Design review of a nanobody against a ProQ/FinO domain protein

The target is a ProQ/FinO domain protein from unclassified Zobellviridae, possibly a single domain of it.

Target sequence: MTLKGFRNYKRNIATLLSEFPMLLGTKDNPNVLSVGVLDDIKEHSAIPNYILKDVLNVWCSRIEYHRSMVSKGAFRWIDYSGVKPVLRVGKLPQSRKVWAWSQLGKRALNNPNVVVKYELYKLDNPLEQPRW

Starting nanobody: QVQLQESGGGLEQPGGSLRLSCATSGVTFNIVRIGWYRQAPGKQRELVATFEEDGSTYYADFVEGRFTISRDNAKNTVYLQMNGLRPEDTAVYYCHALKDSGSPVSGDNYWGQGTQVTVSS

Structure prediction before any mutation:
């Protein structure tokens, strides 16, 4: 990511966090989003749709987001089909949590600066898909 | 690719019932949302009922307990049982599926051809 691209990202994510704080959570404690969330909010954001997708992809690629997938176990979305928007919460499928665990493990193996954080989340089980 | 085929629409009287079916085929293992939308003439398409990724169901406010979404995984079919039909339910009803496309927040949308429901006295 270029310096200009990073400054654009920082501005756009600040806008998005202001628009949908209960959906997104905070920088250090993000909420997990439904796969369909972009389609749900694209007509309700000041950010152009093509930029919105890129911003959310960067946001969801962060270690803090993968950490939330493992620790929170829930996903969120906003339902605009009624008179007022409604924040909804669903149970995150186990396969999504297992995937997030694998990403955290890869980060720890590939980056010494991440090892300490990974040790806080290490379980007795190996970094393989759970049976349940 | 996912193919969606609706059936079960038709003409009904107020207070009557219809059951819509949506047969799914193709690559279905990564469908994360599936359900029903409707579109009346001159209006925007609107959500009626859906299964979300965790299997929970959601209904639009106007359904008011009259419709029930269900599924039979052995038949790869999603149903909409419509009871207490009203003239304002007159619309084309579409089956919709959202597939995980590899993006954490965006998927691929698939629509059926639609089935007409007409409610008139």
């Amino acid at each position: 990511m270029t310096l200009k691209g990073f400054r654009n990202y920082k501005r756009n994510i600040a806008t998005l966090l202001s628009e949908f704080p209960m959906l997104l959570g905070t920088k250090d404690n993000p909420n997990v989003l439904s796969v369909g969330v972009l389609d749900d909010i694209k007509e309700h954001s000041a950010i152009p749709n093509y930029i919105l997708k890129d911003v959310l992809n960067v946001w969801c690629s962060r270690i803090e987001y993968h950490r939330s997938m493992v620790s929170k176990g829930a996903f969120r979305w906003i339902d605009y089909s009624g008179v007022k928007p409604v924040l909804r919460v669903g149970k995150l499928p186990q396969s999504r949590k297992v995937w997030a665990w694998s990403q955290l493990g890869k980060r720890a193996l590939n980056n010494p600066n991440v090892v300490v954080k990974y040790e806080l989340y290490k379980l007795d089980n190996p970094l393989e898909q759970p049976r349940w | 690719q996912v193919q969606l085929q609706e059936s079960g629409g038709g003409l009904e009287q107020p207070g009557g019932s219809l059951r819509l079916s949506c047969a799914t085929s193709g690559v279905t293992f990564n469908i994360v949302r599936i359900g029903w939308y409707r579109q009346a003439p001159g209006k925007q398409r609107e959500l009626v009922a859906t299964f979300e990724e965790d299997g929970s169901t959601y209904y639009a406010d106007f359904v008011e307990g009259r419709f029930t979404i269900s599924r039979d995984n052995a038949k790869n079919t999603v149903y909409l049982q419509m009871n207490g039909l009203r003239p304002e339910d007159t619309a084309v009803y579409y089956c919709h599926a959202l597939k995980d496309s590899g993006s954490p927040v965006s998927g691929d949308n698939y629509w059926g051809q639609g089935t007409q429901v007409t409610v008139s006295s």

Every complex described here is a model, and every binding outcome is a prediction drawn from those models. Numbering is sequential along each chain, not by antibody convention.

The starting binder covers two neighboring patches. In CDR2, E52, E53, D54 and Y58 lie against the target's strands around F75, W77 and R88, and E53 forms a salt bridge with the target's R96. CDR3 follows the target's loop and helix from L33 to D39, with binder V105 and S106 making backbone hydrogen bonds. In CDR1, R33 engages the target's S34 and D40. Each design is made from, and compared with, the best so far, called the template.

Design 1. If the binder is given E53P and Y58G, it will likely bind the target worse. No reliable pose emerges. Proline cannot keep E53's salt bridge to the target's R96, and glycine has nothing to replace Y58's packing against target W77 and R88. Either loss could be responsible.

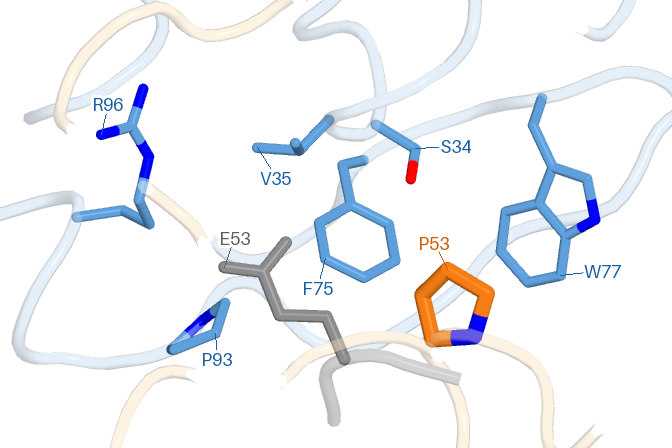
E53P near target F75, P93 and R96, with the old side chain gray, the new one orange and target residues blue. These views use one predicted model apiece and draw its polar contacts as dashes; a bond that most other predictions lack is treated as absent in the text.

Design 2. The predicted effect of V32P and Y58W on binding is strongly detrimental. The model cannot place this binder with confidence. Proline may distort CDR1 where V32 meets the target's V35, and tryptophan may be too bulky for tyrosine's place against target W77 and R88.

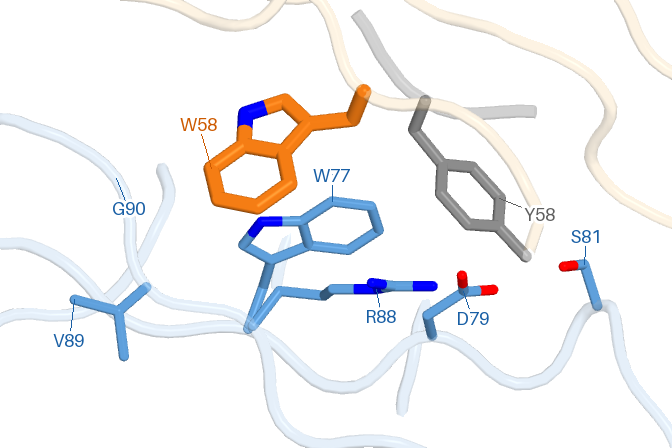
Y58W beside target W77, D79 and R88.

Design 3. If R33E and V105P are made, binding is likely to be much poorer. The pose is unresolved, but glutamate would put a negative charge beside the target's D40, formerly arginine's partner. Proline also changes the backbone where V105 hydrogen-bonds to target L38 and packs against L33, V37 and L56.

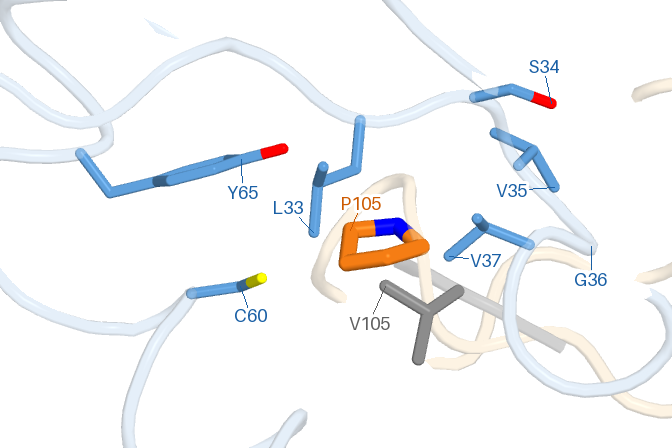
V105P near target L33, V37 and C60.

Design 4. Given R33H and S106W, the binder will likely bind much worse. It has no dependable pose. Histidine is shorter than arginine and mostly uncharged, a poor substitute opposite the target's D40. Tryptophan adds considerable bulk where S106 lies against target V35 and L38.

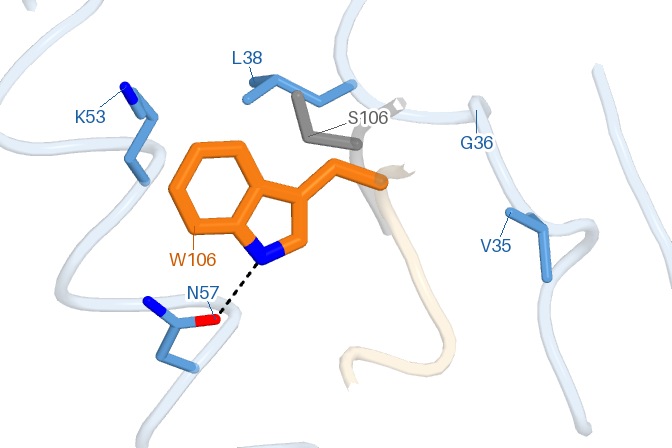
S106W near target V35, L38 and K53.

Design 5. The computed effect of R33Y and G107M is strongly detrimental. Again the placement is uncertain. Tyrosine gives up the charge that pairs with the target's D40. G107 only grazes target V35 and D39, but CDR3 may rely on its flexibility or small size.

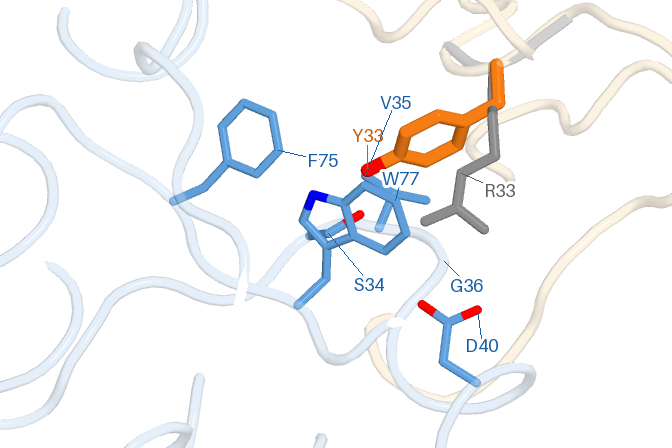
R33Y laid onto the template's pose, near target S34, D40 and W77.

Design 6. If Y58H and V105T are made, binding is likely to be comparable. H58 keeps the packing against target W77 and R88 and adds a hydrogen bond to R88. T105, shaped like valine, keeps target V37, L56 and the backbone bond to L38, but loses L33. Binder S103 also loses its bond to target N57. Gains and losses may cancel, and the template stays.

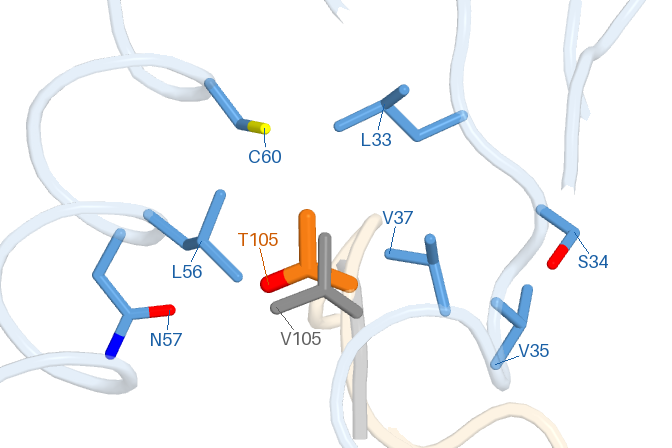
V105T among target L33, V37 and L56.

Design 7. With Y58N and V105P, the binder will likely bind worse. The model gives no trustworthy pose. The pair removes both the aromatic ring against target W77 and the valine against target L33, V37 and L56, so the cost cannot be assigned to either.

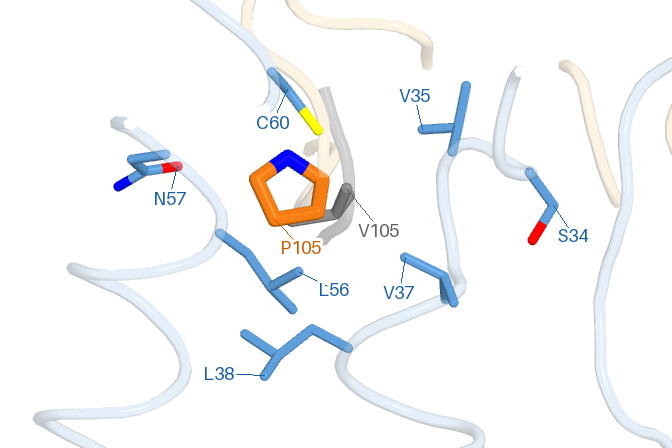
V105P near target V37, L38 and L56.

Design 8. The predicted effect of T50V and S56N is favorable. Neither CDR2 position touches the target steadily before or after, so the contacts do not explain the gain. An effect on the loop's shape is possible. Both substitutions enter the template.

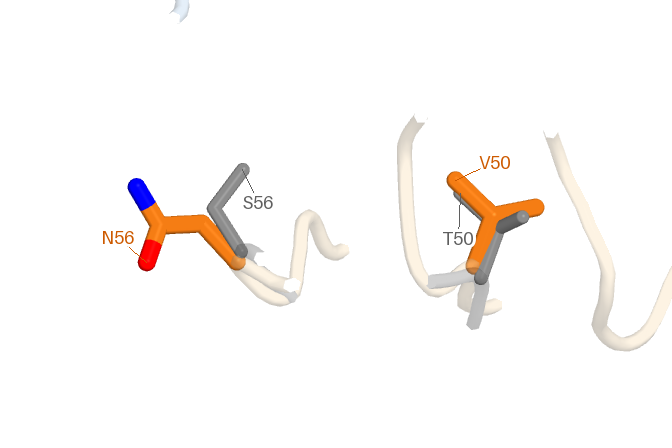
T50V and S56N, with no target residue close enough to draw.

Design 9. If V105P and S106F are made, binding is likely to be better. P105 packs against target V37 and C60, and its backbone bond goes to G36 instead of L38. F106 loses serine's backbone bond to target V35 but spreads across L38, K53, L56 and N57. Binder P104 moves from target C60 to W99. The ring's broad contact with the helices plausibly offsets what proline gives up, though neither substitution is tested alone. Both are carried forward.

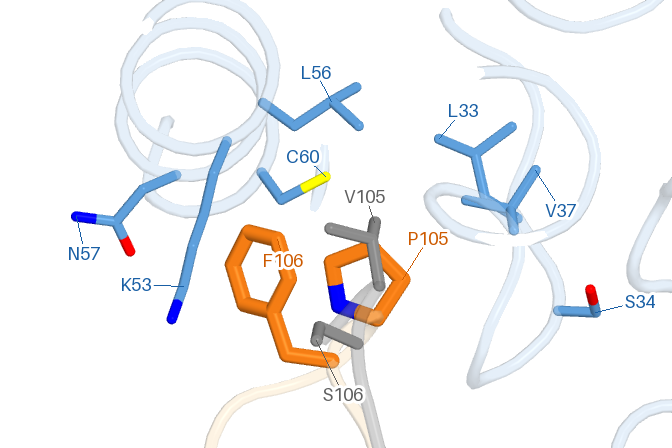
V105P and S106F near target V37, K53, L56, N57 and C60.

Design 10. If the binder is given E52D and L98E, it will likely bind much worse. No convincing pose is found. Aspartate shortens a side chain that rests on the target's F75, while glutamate puts a charge where CDR3's L98 meets the nonpolar target V35.

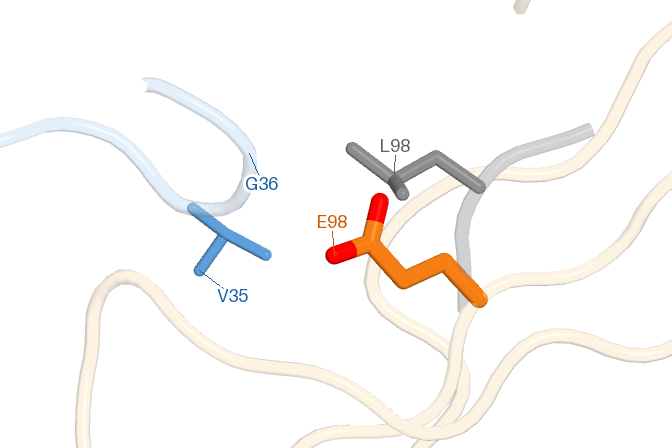
L98E beside target V35 and G36.

Design 11. The modeled effect of R33H and E53L is strongly detrimental. The complex is too uncertain to read. The pair removes the charges behind the salt bridges from binder R33 to target D40 and from binder E53 to target R96. Leucine might still pack against target F75 and P93, but cannot pair with arginine.

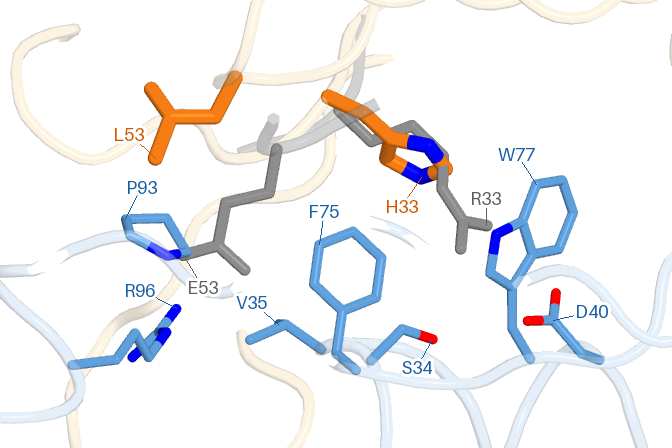
E53L and R33H laid onto the template's pose, near target D40, F75, P93 and R96.

Design 12. If E53W and F106S are made, binding is likely to be much poorer. The binder shifts. W53 packs against target L92 and P93 and bonds to the K91 backbone, but the R96 salt bridge is gone. S106 only brushes the surface, and binder R33 loses target D40. The new contacts seem too little to replace the charge pairs and the phenylalanine's packing.

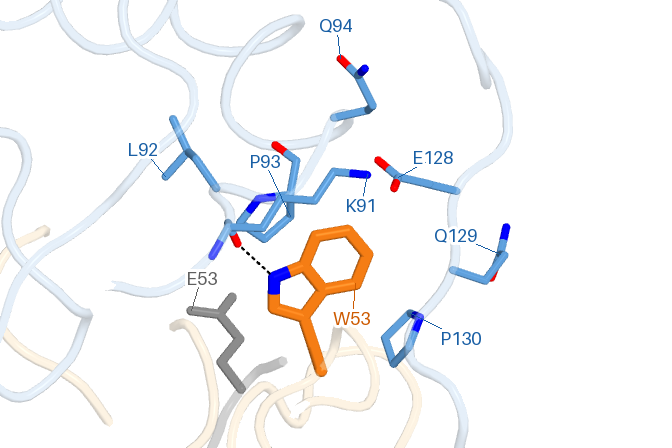
E53W near target K91, L92 and P93.

Design 13. Given Y58N and P105V, the binder will likely bind much better. The restored V105 packs against target L33, V37 and L56 and makes backbone bonds with G36, V37 and L38. Valine has the backbone NH that proline lacks, which may help this pairing. N58 leaves target W77, stays against R88 and bonds to the V89 backbone. Binder L47 and R33 now reach W77, and R33 trades target D40 for S34. Both substitutions enter the template. Y58N also appears in design 7, alongside proline at 105 and in an earlier background, so its value may depend on context.

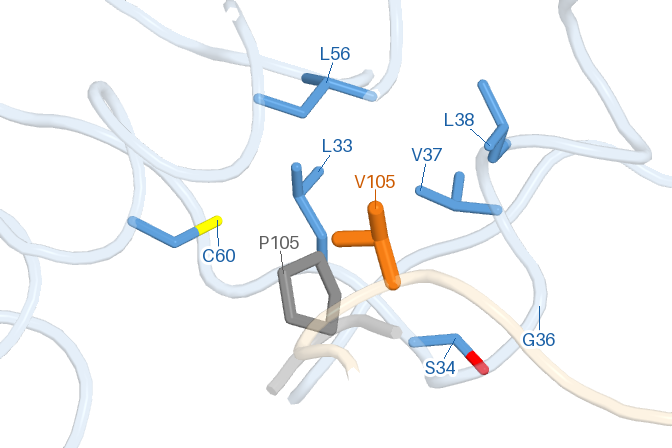
P105V among target L33, G36, V37, L38 and L56.

Design 14. The predicted effect of K99P and V105P is strongly detrimental. The pose becomes unreliable. Proline at 105 would probably disturb the backbone bonds to target G36 through L38. K99 has only a glancing contact with target V35, but proline there could bend CDR3 as well.

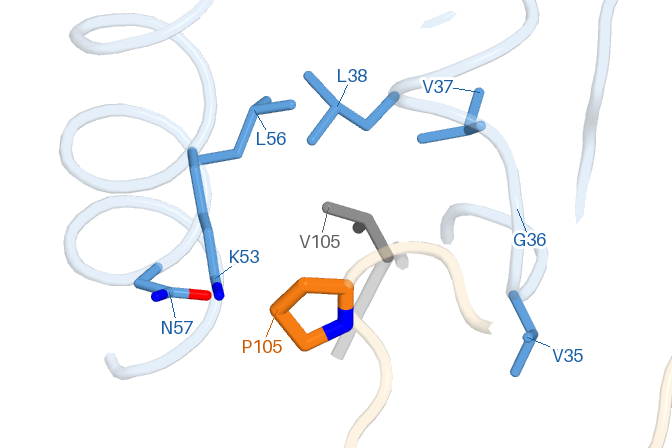
V105P laid onto the template's pose, near target G36, V37, L38 and L56.

Design 15. If R33E and S103P are made, binding is likely to be much poorer. No firm placement results. R33 here bonds to target S34 and lies against W77, so its value probably extends beyond pairing with D40. S103 hardly meets target K53 and N57, though proline could constrain the loop leading to V105.

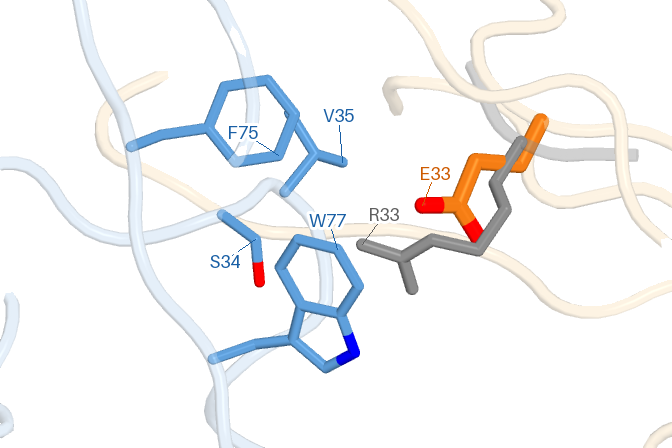
R33E near target S34, V35 and W77.

Design 16. With N58R and L98M, the binder will likely bind much worse. M98 keeps leucine's contacts with target V35 and G36. R58 abandons target R88 and V89 for salt bridges with D40 and D79, and the pose shifts, taking binder R33 and L47 off target W77. The visible changes point toward arginine: its new charge pairs seem to come at the expense of the fit.

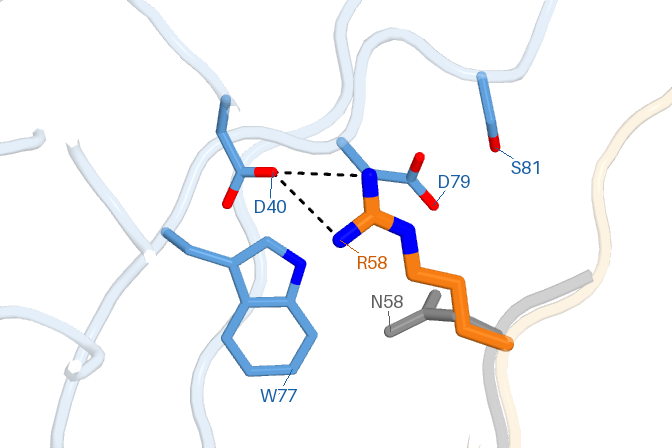
N58R near target D40, W77 and D79, with the old binder laid onto the new pose.

Design 17. The computed effect of E52L and D54E is strongly detrimental. L52 packs against target W77 but loses glutamate's hydrogen bond to it and the contacts with F75 and G90. E54 still touches target K91 and P93 but makes no salt bridge with K91, suggesting that length matters as well as charge. Binder R33 and L47 again leave W77.

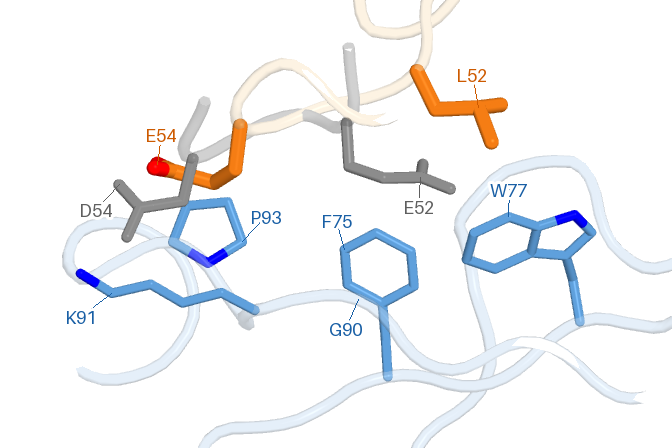
E52L and D54E near target F75, W77, K91 and P93.

Design 18. If D54E and G107D are made, binding is likely to be much poorer. The pose is uncertain. The longer acid may again miss target K91, while aspartate at 107 restricts the backbone and brings a like charge near target D39.

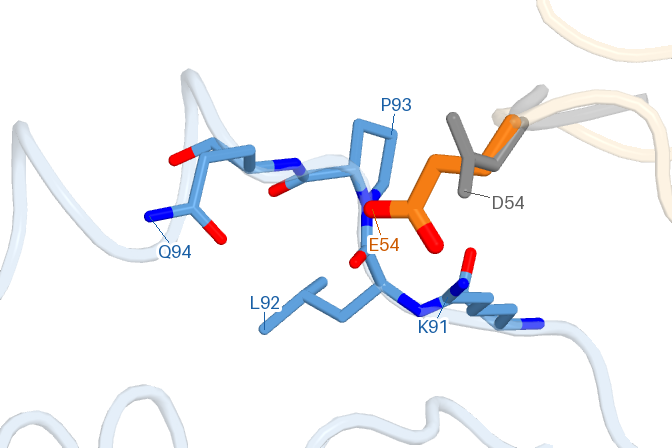
D54E laid onto the template's pose, near target K91 and P93.

The best overall is design 13, which carries T50V, S56N, Y58N and S106F. It has a confidently modeled interface and is predicted to bind much better than the start.

Final nanobody: QVQLQESGGGLEQPGGSLRLSCATSGVTFNIVRIGWYRQAPGKQRELVAVFEEDGNTNYADFVEGRFTISRDNAKNTVYLQMNGLRPEDTAVYYCHALKDSGSPVFGDNYWGQGTQVTVSS

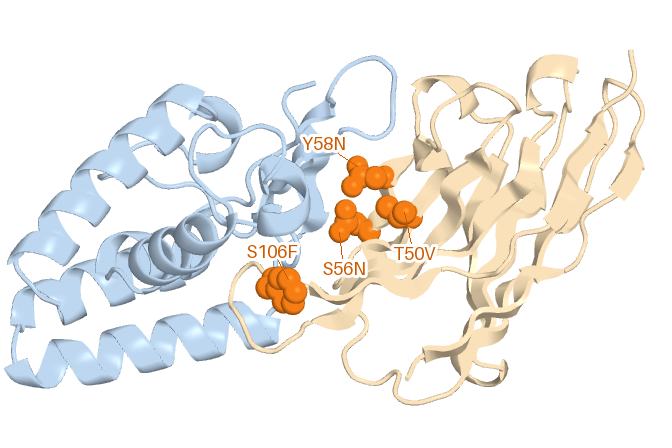
The final complex, target pale blue and binder pale orange, with side chains that differ from the start as orange spheres.

Because the substitutions come in pairs, preferences at single positions are inferences. In CDR3, the predictions favor valine at 105, filling the nonpolar patch of target L33, V37 and L56 while its backbone pairs with G36 through L38. Threonine appears tolerable, whereas proline accompanies a gain only when introduced with F106. That phenylalanine is retained, though it is not among the final model's main contacts. Binder V32 and L98 supply nonpolar cover for target V35, and binder N109 bonds to target D39.

On the other patch, the predictions favor acids of the right length: binder E52 bonding to target W77, D54 pairing with K91, and E53 pairing with R96, joined by CDR3's D100. Small, neutral polar side chains suit the strand backbone, where binder N56 reaches target K91 and N58 reaches V89. Binder R33 and framework L47 pack against target W77, and every design that replaces R33 is predicted to be much poorer.

The predictions disfavor removing or resizing those acids, putting tryptophan or arginine at 58, adding charge at 98, and replacing G107. A new salt bridge is not enough by itself, since binder R33 regains target D40 in designs 16 and 17 while the packing around W77 is lost and predicted binding falls.